User: The target is the bacterial ubiquinone biosynthesis O-methyltransferase.

Target sequence: MLTSGIKRSLKKVIYTGNKCYCPICETSLRQFYPAGIVPRENARCPVCGSLERHRMIWLYLNHETDLFVSRQKKMLHIAPESFFTDKLSKCSYIEYLSADIINPAAMVKMDITDIKYPDNSFDVIYCSHVLEHVPDDQTAMKELARVLSPKGWAILQVPIDTDQTFEDPTITDPQERERLFGQSDHVRVYGLDYKDRLEAAGFQVKVVPYLAQFDVSDKHRYGLGIDRDDIYFCQLR

Starting nanobody, numbered sequentially along the chain: QVQLQESGGGLVQPGGSLRLSCAASGTDFSKEFWGWYRQAPGKERELVASISISGTTFYAESVEGRFTISRDNVKNTLYLQMNSLKPEDTAMYYCRDRLGPSWGQGTQVTVSS

The predicted pose of the binder on its target:
């Protein structure tokens, strides 16, 4: 059986090209590949497995934040993606902590509605596609704000599918959740009022339409999405 | 084919100033993320200053208040103004466009009495 290092080297040989570039695994590619049940073109990196939203966030983190400048910082990464963990854990200036309520690959088990860390413990928080699973998202948002340091920032991403958030906490049946929320483990569909919910929890929120900064050629080169996918950059008030 | 040429390094006494330049060709300079990295002997390269597409600047803790990154989109040139130089600023300095694969030759900065 081939080792993961050998499999990765074979993938690079097979998929190498000059039309596309994955900024996460730093690989020049012939193309990105379709992903999803309703396939999205130009979506999956065949080498690292990243999707368009991961590459967009990675570009933003590198280009529009202080994450990678040589400044000591404590980072909390909720529901960690392996390709991000591989990069972030190697940065000597980042005291990196990954956390998940279930996934044993995370460094600690954590329920974000009850974070067992003191106030102001983290300079950077990244949490993507988690809050739509959390019945009491207001408590989670307040806990995330509580553990964020006064000079820190957070990026708190959720899918936005409506104008107004739709939730009903009395719906606990997975089949009803799939019908109403789109997935059996989702407890709401977030709307554009998501910013207001974050602000009610103590954040000052900048909504960044980052994809608009890229022309069609760059979107194809980096395998970025074409649908709206705003970045929610949060700081304490 | 992106080509990067750093210049402006040299030998300077502590407390002195230098201005580094990076001339870029083979890319649309105004559309790129830009940063200055440095590598001291026996150390990893570190990002010391960056400038976002929107013009926001970020600095490493060790250089904040002393270094200033800027860009000239007409001349396709990136700058690093380095003031109040210290011996620990001694390193090879590199510019880089975005998360691209290429590094230039660099320019040596040496701060010594």
């Amino acid at each position: 059986m081939l080792t993961s290092g050998i499999k990765r080297s074979l993938k690079k040989v097979i998929y190498t090209g000059n039309k596309c570039y994955c900024p996460i695994c730093e690989t020049s590619l012939r193309q990105f590949y379709p992903a999803g049940i309703v396939p999205r073109e130009n979506a999956r990196c065949p080498v690292c497995g990243s999707l368009e939203r991961h590459r967009m966030i990675w570009l933003y983190l590198n280009h529009e934040t202080d994450l990678f400048v040589s400044r000591q910082k404590k980072m909390l990464h909720i529901a960690p993606e392996s390709f991000f963990t591989d990069k972030l854990s190697k940065c000597s200036y980042i005291e990196y902590l990954s956390a998940d309520i279930i996934n044993p690959a995370a460094m600690v088990k954590m329920d974000i509605t009850d974070i067992k860390y003191p106030d102001n413990s983290f300079d950077v928080i990244y949490c993507s596609h988690v809050l739509e699973h959390v019945p009491d998202d207001q408590t989670a948002m307040k806990e995330l704000a509580r553990v964020l340091s006064p000079k820190g920032w957070a990026i708190l991403q959720v899918p936005i599918d409506t104008d107004q958030t739709f939730e009903d906490p009395t719906i606990t049946d997975p089949q009803e959740r799939e019908r109403l929320f789109g997935q059996s483990d989702h407890v709401r569909v977030y709307g554009l009022d998501y910013k207001d919910r974050l602000e009610a929890a103590g954040f000052q929120v900048k909504v960044v339409p980052y994809l608009a900064q890229f022309d069609v050629s760059d979107k194809h080169r980096y395998g970025l999405g074409i649908d709206r996918d705003d970045i929610y950059f949060c700081q304490l008030r | 084919q992106v080509q990067l040429q750093e210049s402006g390094g040299g030998l300077v006494q502590p407390g002195g100033s230098l201005r580094l330049s990076c001339a870029a060709s083979g890319t649309d300079f105004s559309k790129e993320f830009w940063g200055w990295y440095r590598q001291a002997p026996g150390k990893e390269r570190e990002l010391v200053a960056s400038i976002s597409i929107s013009g926001t600047t970020f600095y490493a803790e060790s250089v904040e208040g002393r270094f200033t990154i800027s860009r000239d989109n007409v001349k396709n040139t990136l700058y690093l103004q380095m003031n109040s130089l210290k011996p620990e600023d001694t390193a090879m300095y590199y510019c880089r466009d975005r998360l691209g694969p290429s590094w230039g030759q660099g320019t040596q900065v040496t701060v010594s009495s």

Model: Every structure and outcome here comes from computational prediction, with nothing measured in an assay.

User: As a first step, would S52P with I53T make a stronger or a weaker candidate for binding?

Model: Neither; predicted binding is about the same. In the binder's CDR2, proline rests more fully against target H63 and E64 than serine does, while threonine, like isoleucine, only grazes target E64 and Q213. The starting design remains the current lead.

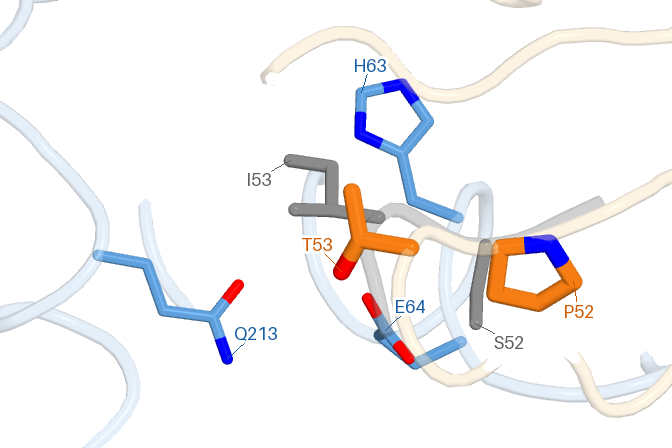
S52P and I53T near target H63, E64 and Q213, with old side chains in gray, new ones in orange and target residues in blue. The close-ups each come from a single predicted structure, whose polar contacts are dashed; the description keeps to bonds found in a majority of the models.

User: Can you tell me whether W34N improves or worsens binding?

Model: It looks neutral in the prediction, so W34 stays. Neither residue at this CDR1 position keeps a target contact. Binder K31 loses its salt bridge to target D215, at no evident cost.

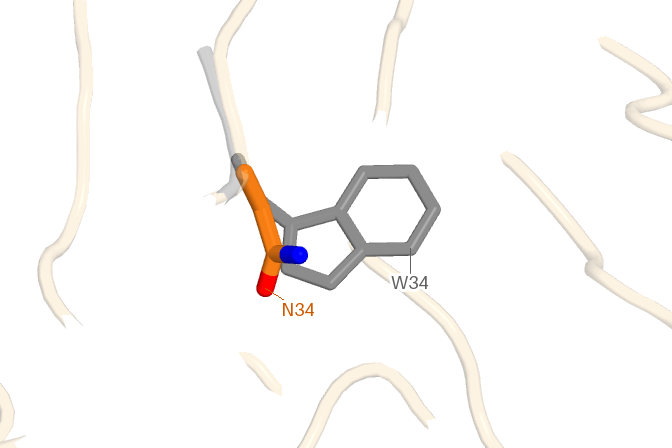
W34N, with no target residue near enough to draw.

User: Would F33W, S54R and F58L together hurt the binder's grip?

Model: Yes, they are expected to weaken it. In CDR2, F58 lies across target E64, T65 and D66, whereas leucine touches V69 instead. In CDR1, W33 keeps target H63 but loses N62, and framework L47 loses its backbone hydrogen bond to target S70. R54 gains a salt bridge to target E64 and a hydrogen bond to Q213, apparently too little to compensate.

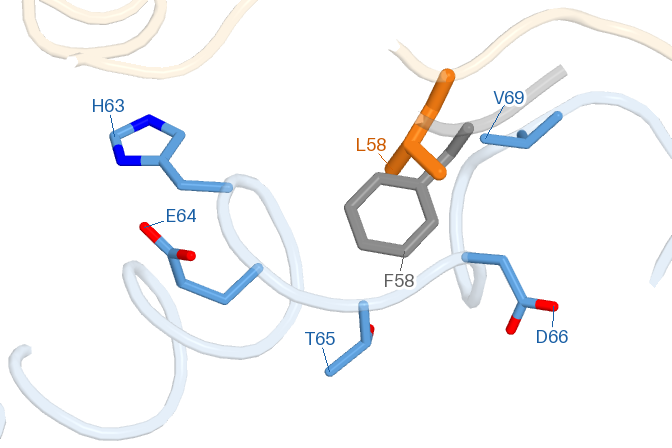
F58L beside target H63, E64, T65, D66 and V69.

User: Assume S50V, S52E and L99Q are introduced. Is binding predicted to drop?

Model: Yes, it is predicted to drop sharply. The variant cannot be placed reliably on the target, so its contacts are unknown. In the current lead, CDR3 residue L99 nestles against target P23 and N62, while S50 and S52 skim target V69 and E64, respectively. Losing the leucine's packing or putting a negative charge near E64 might be responsible.

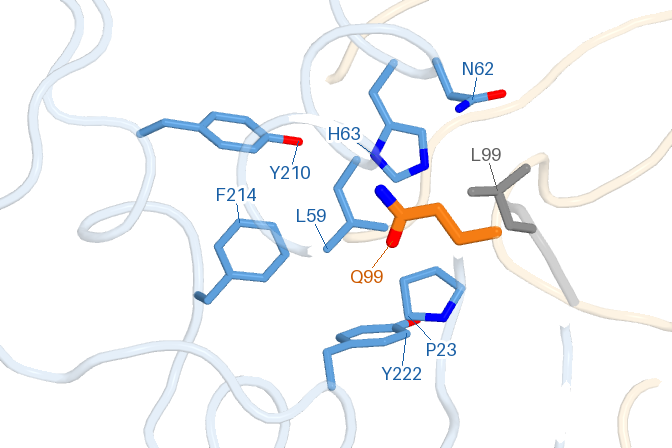
L99Q, with the variant overlaid on the earlier pose, near target P23, N62, H63 and Y222.

User: Is the F58Y version a better binder than the current lead?

Model: No, it is modelled as a poorer one. Tyrosine keeps the ring's contacts with target E64, T65 and D66, adding V69 and a hydrogen bond to the E64 backbone. Elsewhere, binder F33 leaves target N62, and binder L99 loses its backbone hydrogen bond to target Y21. Accommodating the hydroxyl may disturb the wider fit.

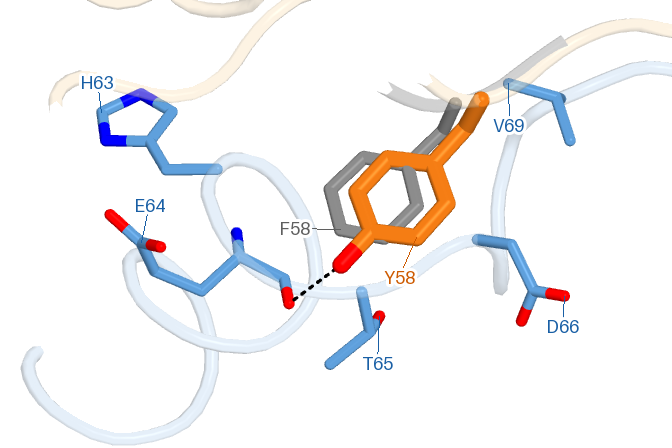
F58Y against target E64, T65, D66 and V69.

User: Would ordering F29S, I53R and P101N give me a better binder than I have now?

Model: Yes, a better one by prediction, and it becomes the current lead. R53 hydrogen-bonds to the backbone of target Q213, a residue isoleucine hardly reaches. In CDR3, N101 settles against target Y21, which proline only brushes. CDR1 position 29 has no lasting contact either way. Both new contacts could help, but their effects cannot be separated.

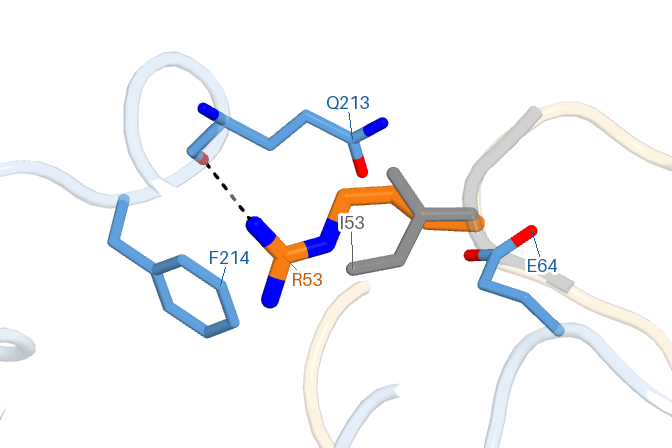
I53R near target E64, Q213 and F214.

User: Would S29F, F58N and N101P make a stronger or a weaker candidate?

Model: Weaker, the prediction suggests. Two substitutions restore starting residues: F29 still makes no stable contact, and P101 gives up target Y21. N58 hydrogen-bonds to the target T65 backbone and touches D66, but covers less of that loop than phenylalanine. The lost packing at either site may explain the decline.

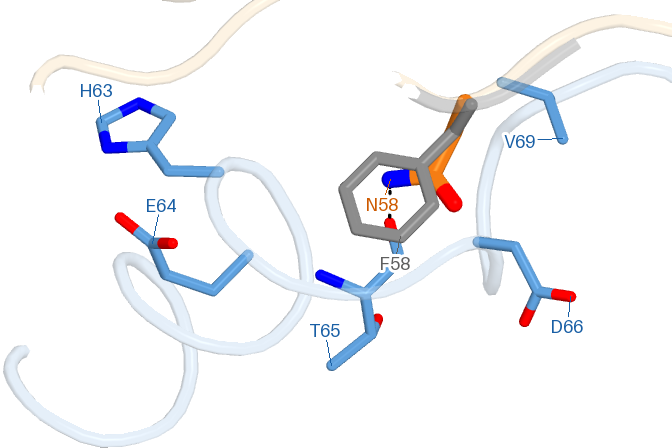
F58N beside target E64, T65 and D66.

User: Does S50I with S52Q improve or worsen binding?

Model: It worsens predicted binding greatly. I50 makes fuller contact with target V69, and Q52 hydrogen-bonds to the backbone of target E64, a residue S52 already bonds with in the current lead. However, binder K31, R53 and F58 lose interactions with target D215, Q213 and E64, respectively. The added bulk may push CDR2 out of place.

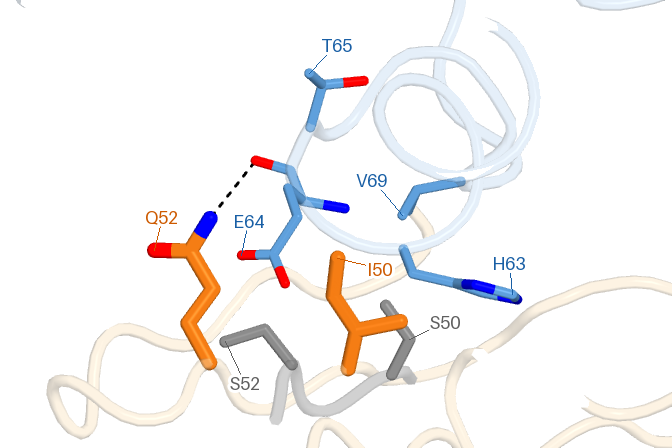
S52Q and S50I near target H63, E64, T65 and V69.

User: Would S52A with G100D hurt the binder's grip?

Model: No, the computed grip improves, and both substitutions are carried forward. Alanine stays against target E64 without serine's hydrogen bond, and binder R53 shifts its bond from the backbone of target Q213 to the side chain. CDR3 position 100 has no consistent contact before or after this step, so the contacts leave the gain largely unexplained.

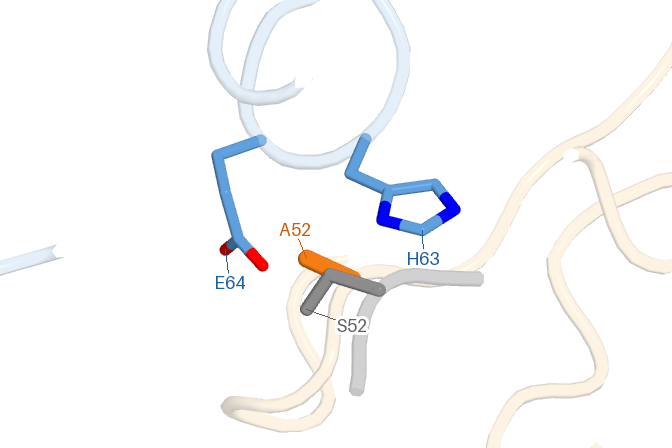
S52A next to target H63 and E64.

User: Assume R53V and R98Q are introduced. Is binding predicted to drop?

Model: Yes, it is predicted to drop. R53 hydrogen-bonds to target E64 and Q213, while valine scarcely meets either. In CDR3, Q98 keeps arginine's contact with target H63 and adds a hydrogen bond. The losses at 53 look the likelier cause, though the pair also removes two positive charges.

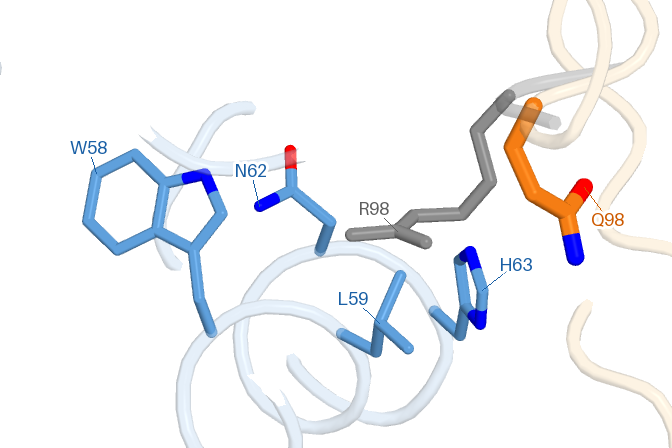
R98Q near target W58, L59, N62 and H63.

User: Is the S50L version a better binder than the current lead?

Model: Yes, it is predicted to be better, and it takes over as the current lead. Leucine packs against target V69, which serine barely reaches, and binder R53 regains its bond to the target Q213 backbone. This lone substitution earns the credit, plausibly because the longer side chain fills space beside a hydrophobic valine.

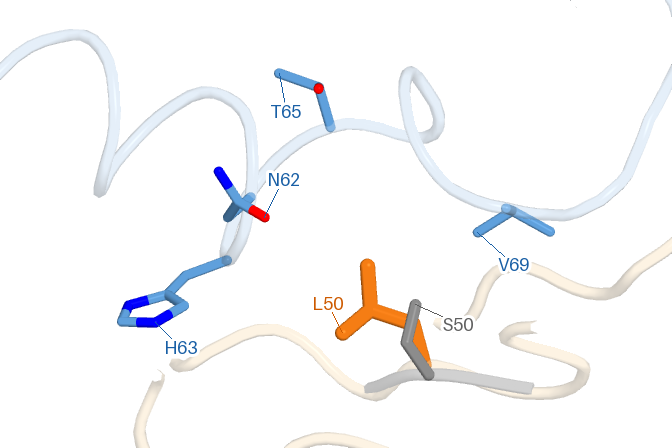
S50L among target N62, H63, T65 and V69.

User: Would ordering R53I, L99G and D100N give me a better binder?

Model: No, a worse one is expected. In the current lead, D100 now forms a salt bridge with target R221, hydrogen-bonds to Y222 and leans on Y21; neutral asparagine keeps none of this. G99 loses leucine's contacts with target Y21, P23 and N62. I53 retains the backbone bond to target E64 but not the bond to Q213. Any of these losses could contribute.

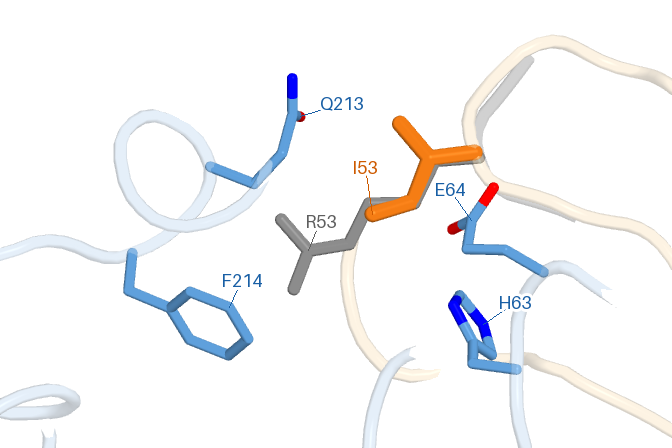
R53I near target H63, E64, Q213 and F214.

User: Would R98T with D100R be a stronger or a weaker candidate?

Model: Weaker, as modelled. T98 bonds to target H63 but gives up arginine's links to D218 and Y222. R100 takes over the salt bridge to target D218, while losing aspartate's contacts with Y21, R221 and Y222. A positive charge may suit the neighbourhood of R221 less well, though this step does not isolate that.

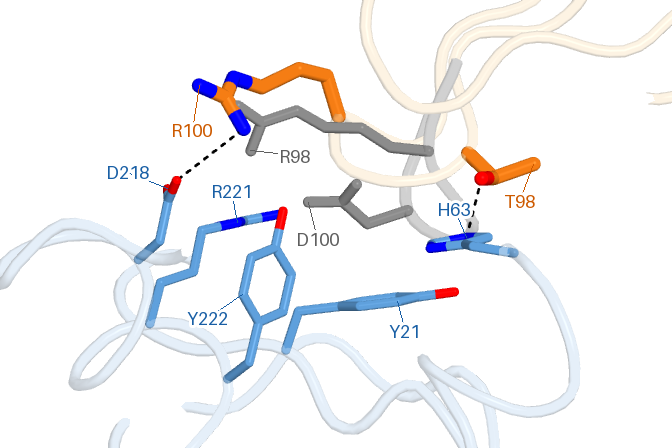
R98T and D100R near target Y21, H63, D218, R221 and Y222.

User: Can you tell me whether R53T improves or worsens binding?

Model: Neither; it is predicted to be about neutral, and R53 stays. Threonine keeps the backbone hydrogen bond to target E64 and makes further bonds to E64 and Q213, replacing arginine's bond to the Q213 backbone. This suggests that position 53 needs neither length nor positive charge.

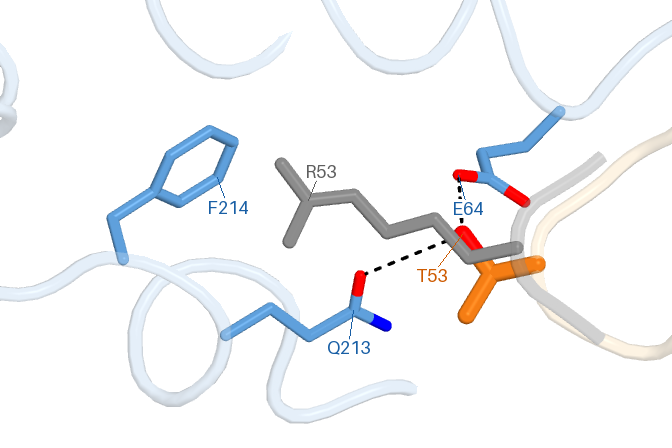
R53T beside target E64, Q213 and F214.

User: Would A52S, R53I and D100G hurt the binder's grip?

Model: Yes, these reversions weaken predicted binding. S52 recovers a hydrogen bond to target E64, but I53 touches target Q213 without bonding to it, and G100 loses target Y21, R221 and Y222. The recovered bond seems not to offset those losses.

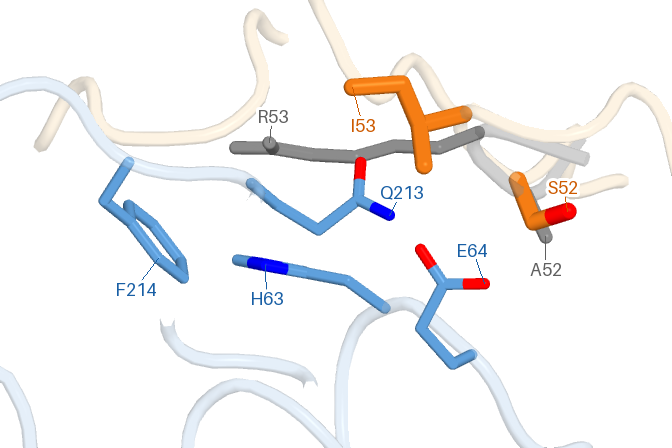
R53I and A52S near target H63, E64, Q213 and F214.

User: Assume E32F and D100G are introduced. Is binding predicted to drop?

Model: Yes, a drop is predicted. CDR1 position 32 has no persistent target contact with either residue. Glycine at 100 merely brushes target Y21 and loses the bonds to R221 and Y222. That points to the missing aspartate, although an indirect effect of E32F remains possible.

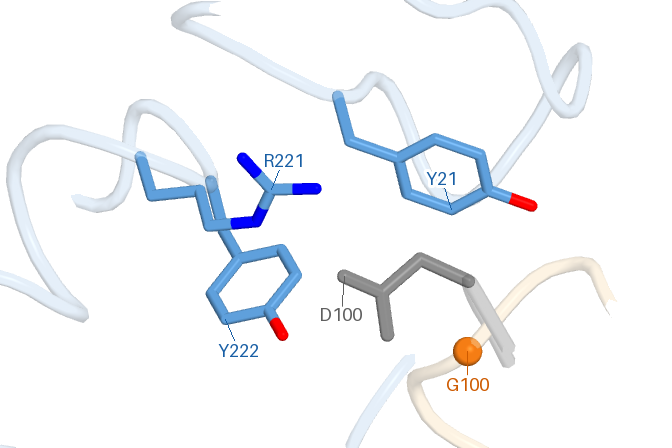
D100G near target Y21, R221 and Y222.

User: Is the L50Q version a better binder than the current lead?

Model: No, they are predicted to be on par, so L50 stays. Glutamine preserves the contact with target V69 and adds hydrogen bonds to the backbone of N62, H63 and T65. Those bonds may just repay the cost of burying a polar amide.

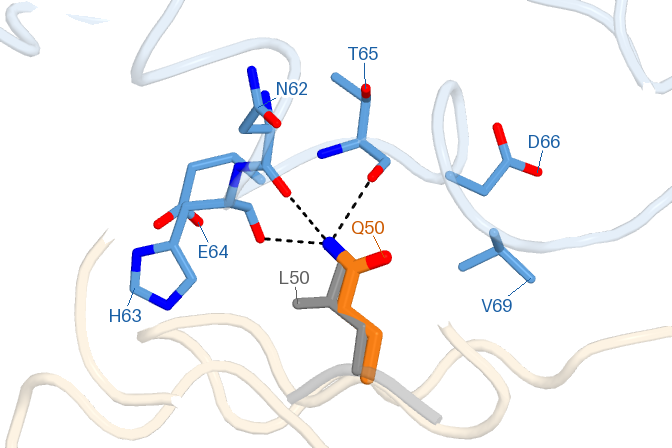
L50Q among target N62, H63, T65 and V69.

User: Which design comes out best overall?

Model: The one carrying F29S, S50L, S52A, I53R, G100D and P101N. It is predicted to bind far better than the start, with a confidently modelled interface.

Final sequence: QVQLQESGGGLVQPGGSLRLSCAASGTDSSKEFWGWYRQAPGKERELVALIARSGTTFYAESVEGRFTISRDNVKNTLYLQMNSLKPEDTAMYYCRDRLDNSWGQGTQVTVSS

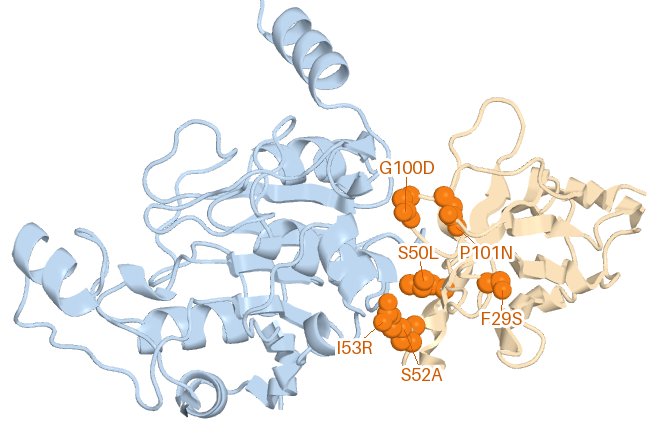
The final complex, with the target in pale blue, the binder in pale orange and side chains that differ from the start as orange spheres.

User: What does this target want from a binder?

Model: The predictions favor close coverage of the target from N62 to R71. Binder framework residues E46, L47, A60, E61 and E64, along with Y59 of CDR2, hold the target's F68 to R71 stretch, though none is varied here. Phenylalanine is preferred at binder position 58: even tyrosine does worse, as do combinations containing leucine or asparagine.

Position 50 favors leucine or glutamine reaching target V69, and 52 appears to suit a compact residue such as alanine. The pairing to avoid is a beta-branched residue at 50 with glutamate or glutamine at 52, shared by the steepest predicted losses. At 53, arginine and threonine both serve, each hydrogen-bonding to target Q213.

In CDR3, the predictions favor keeping R98 by target D218, leucine at 99 against target P23 and N62, and aspartate at 100 by target R221 and Y222, though the evidence comes from combined substitutions. Binder K31 adds salt bridges to target D215 and D218. Throughout, the predictions favor preserving these contacts over trading them for an extra hydrogen bond or salt bridge.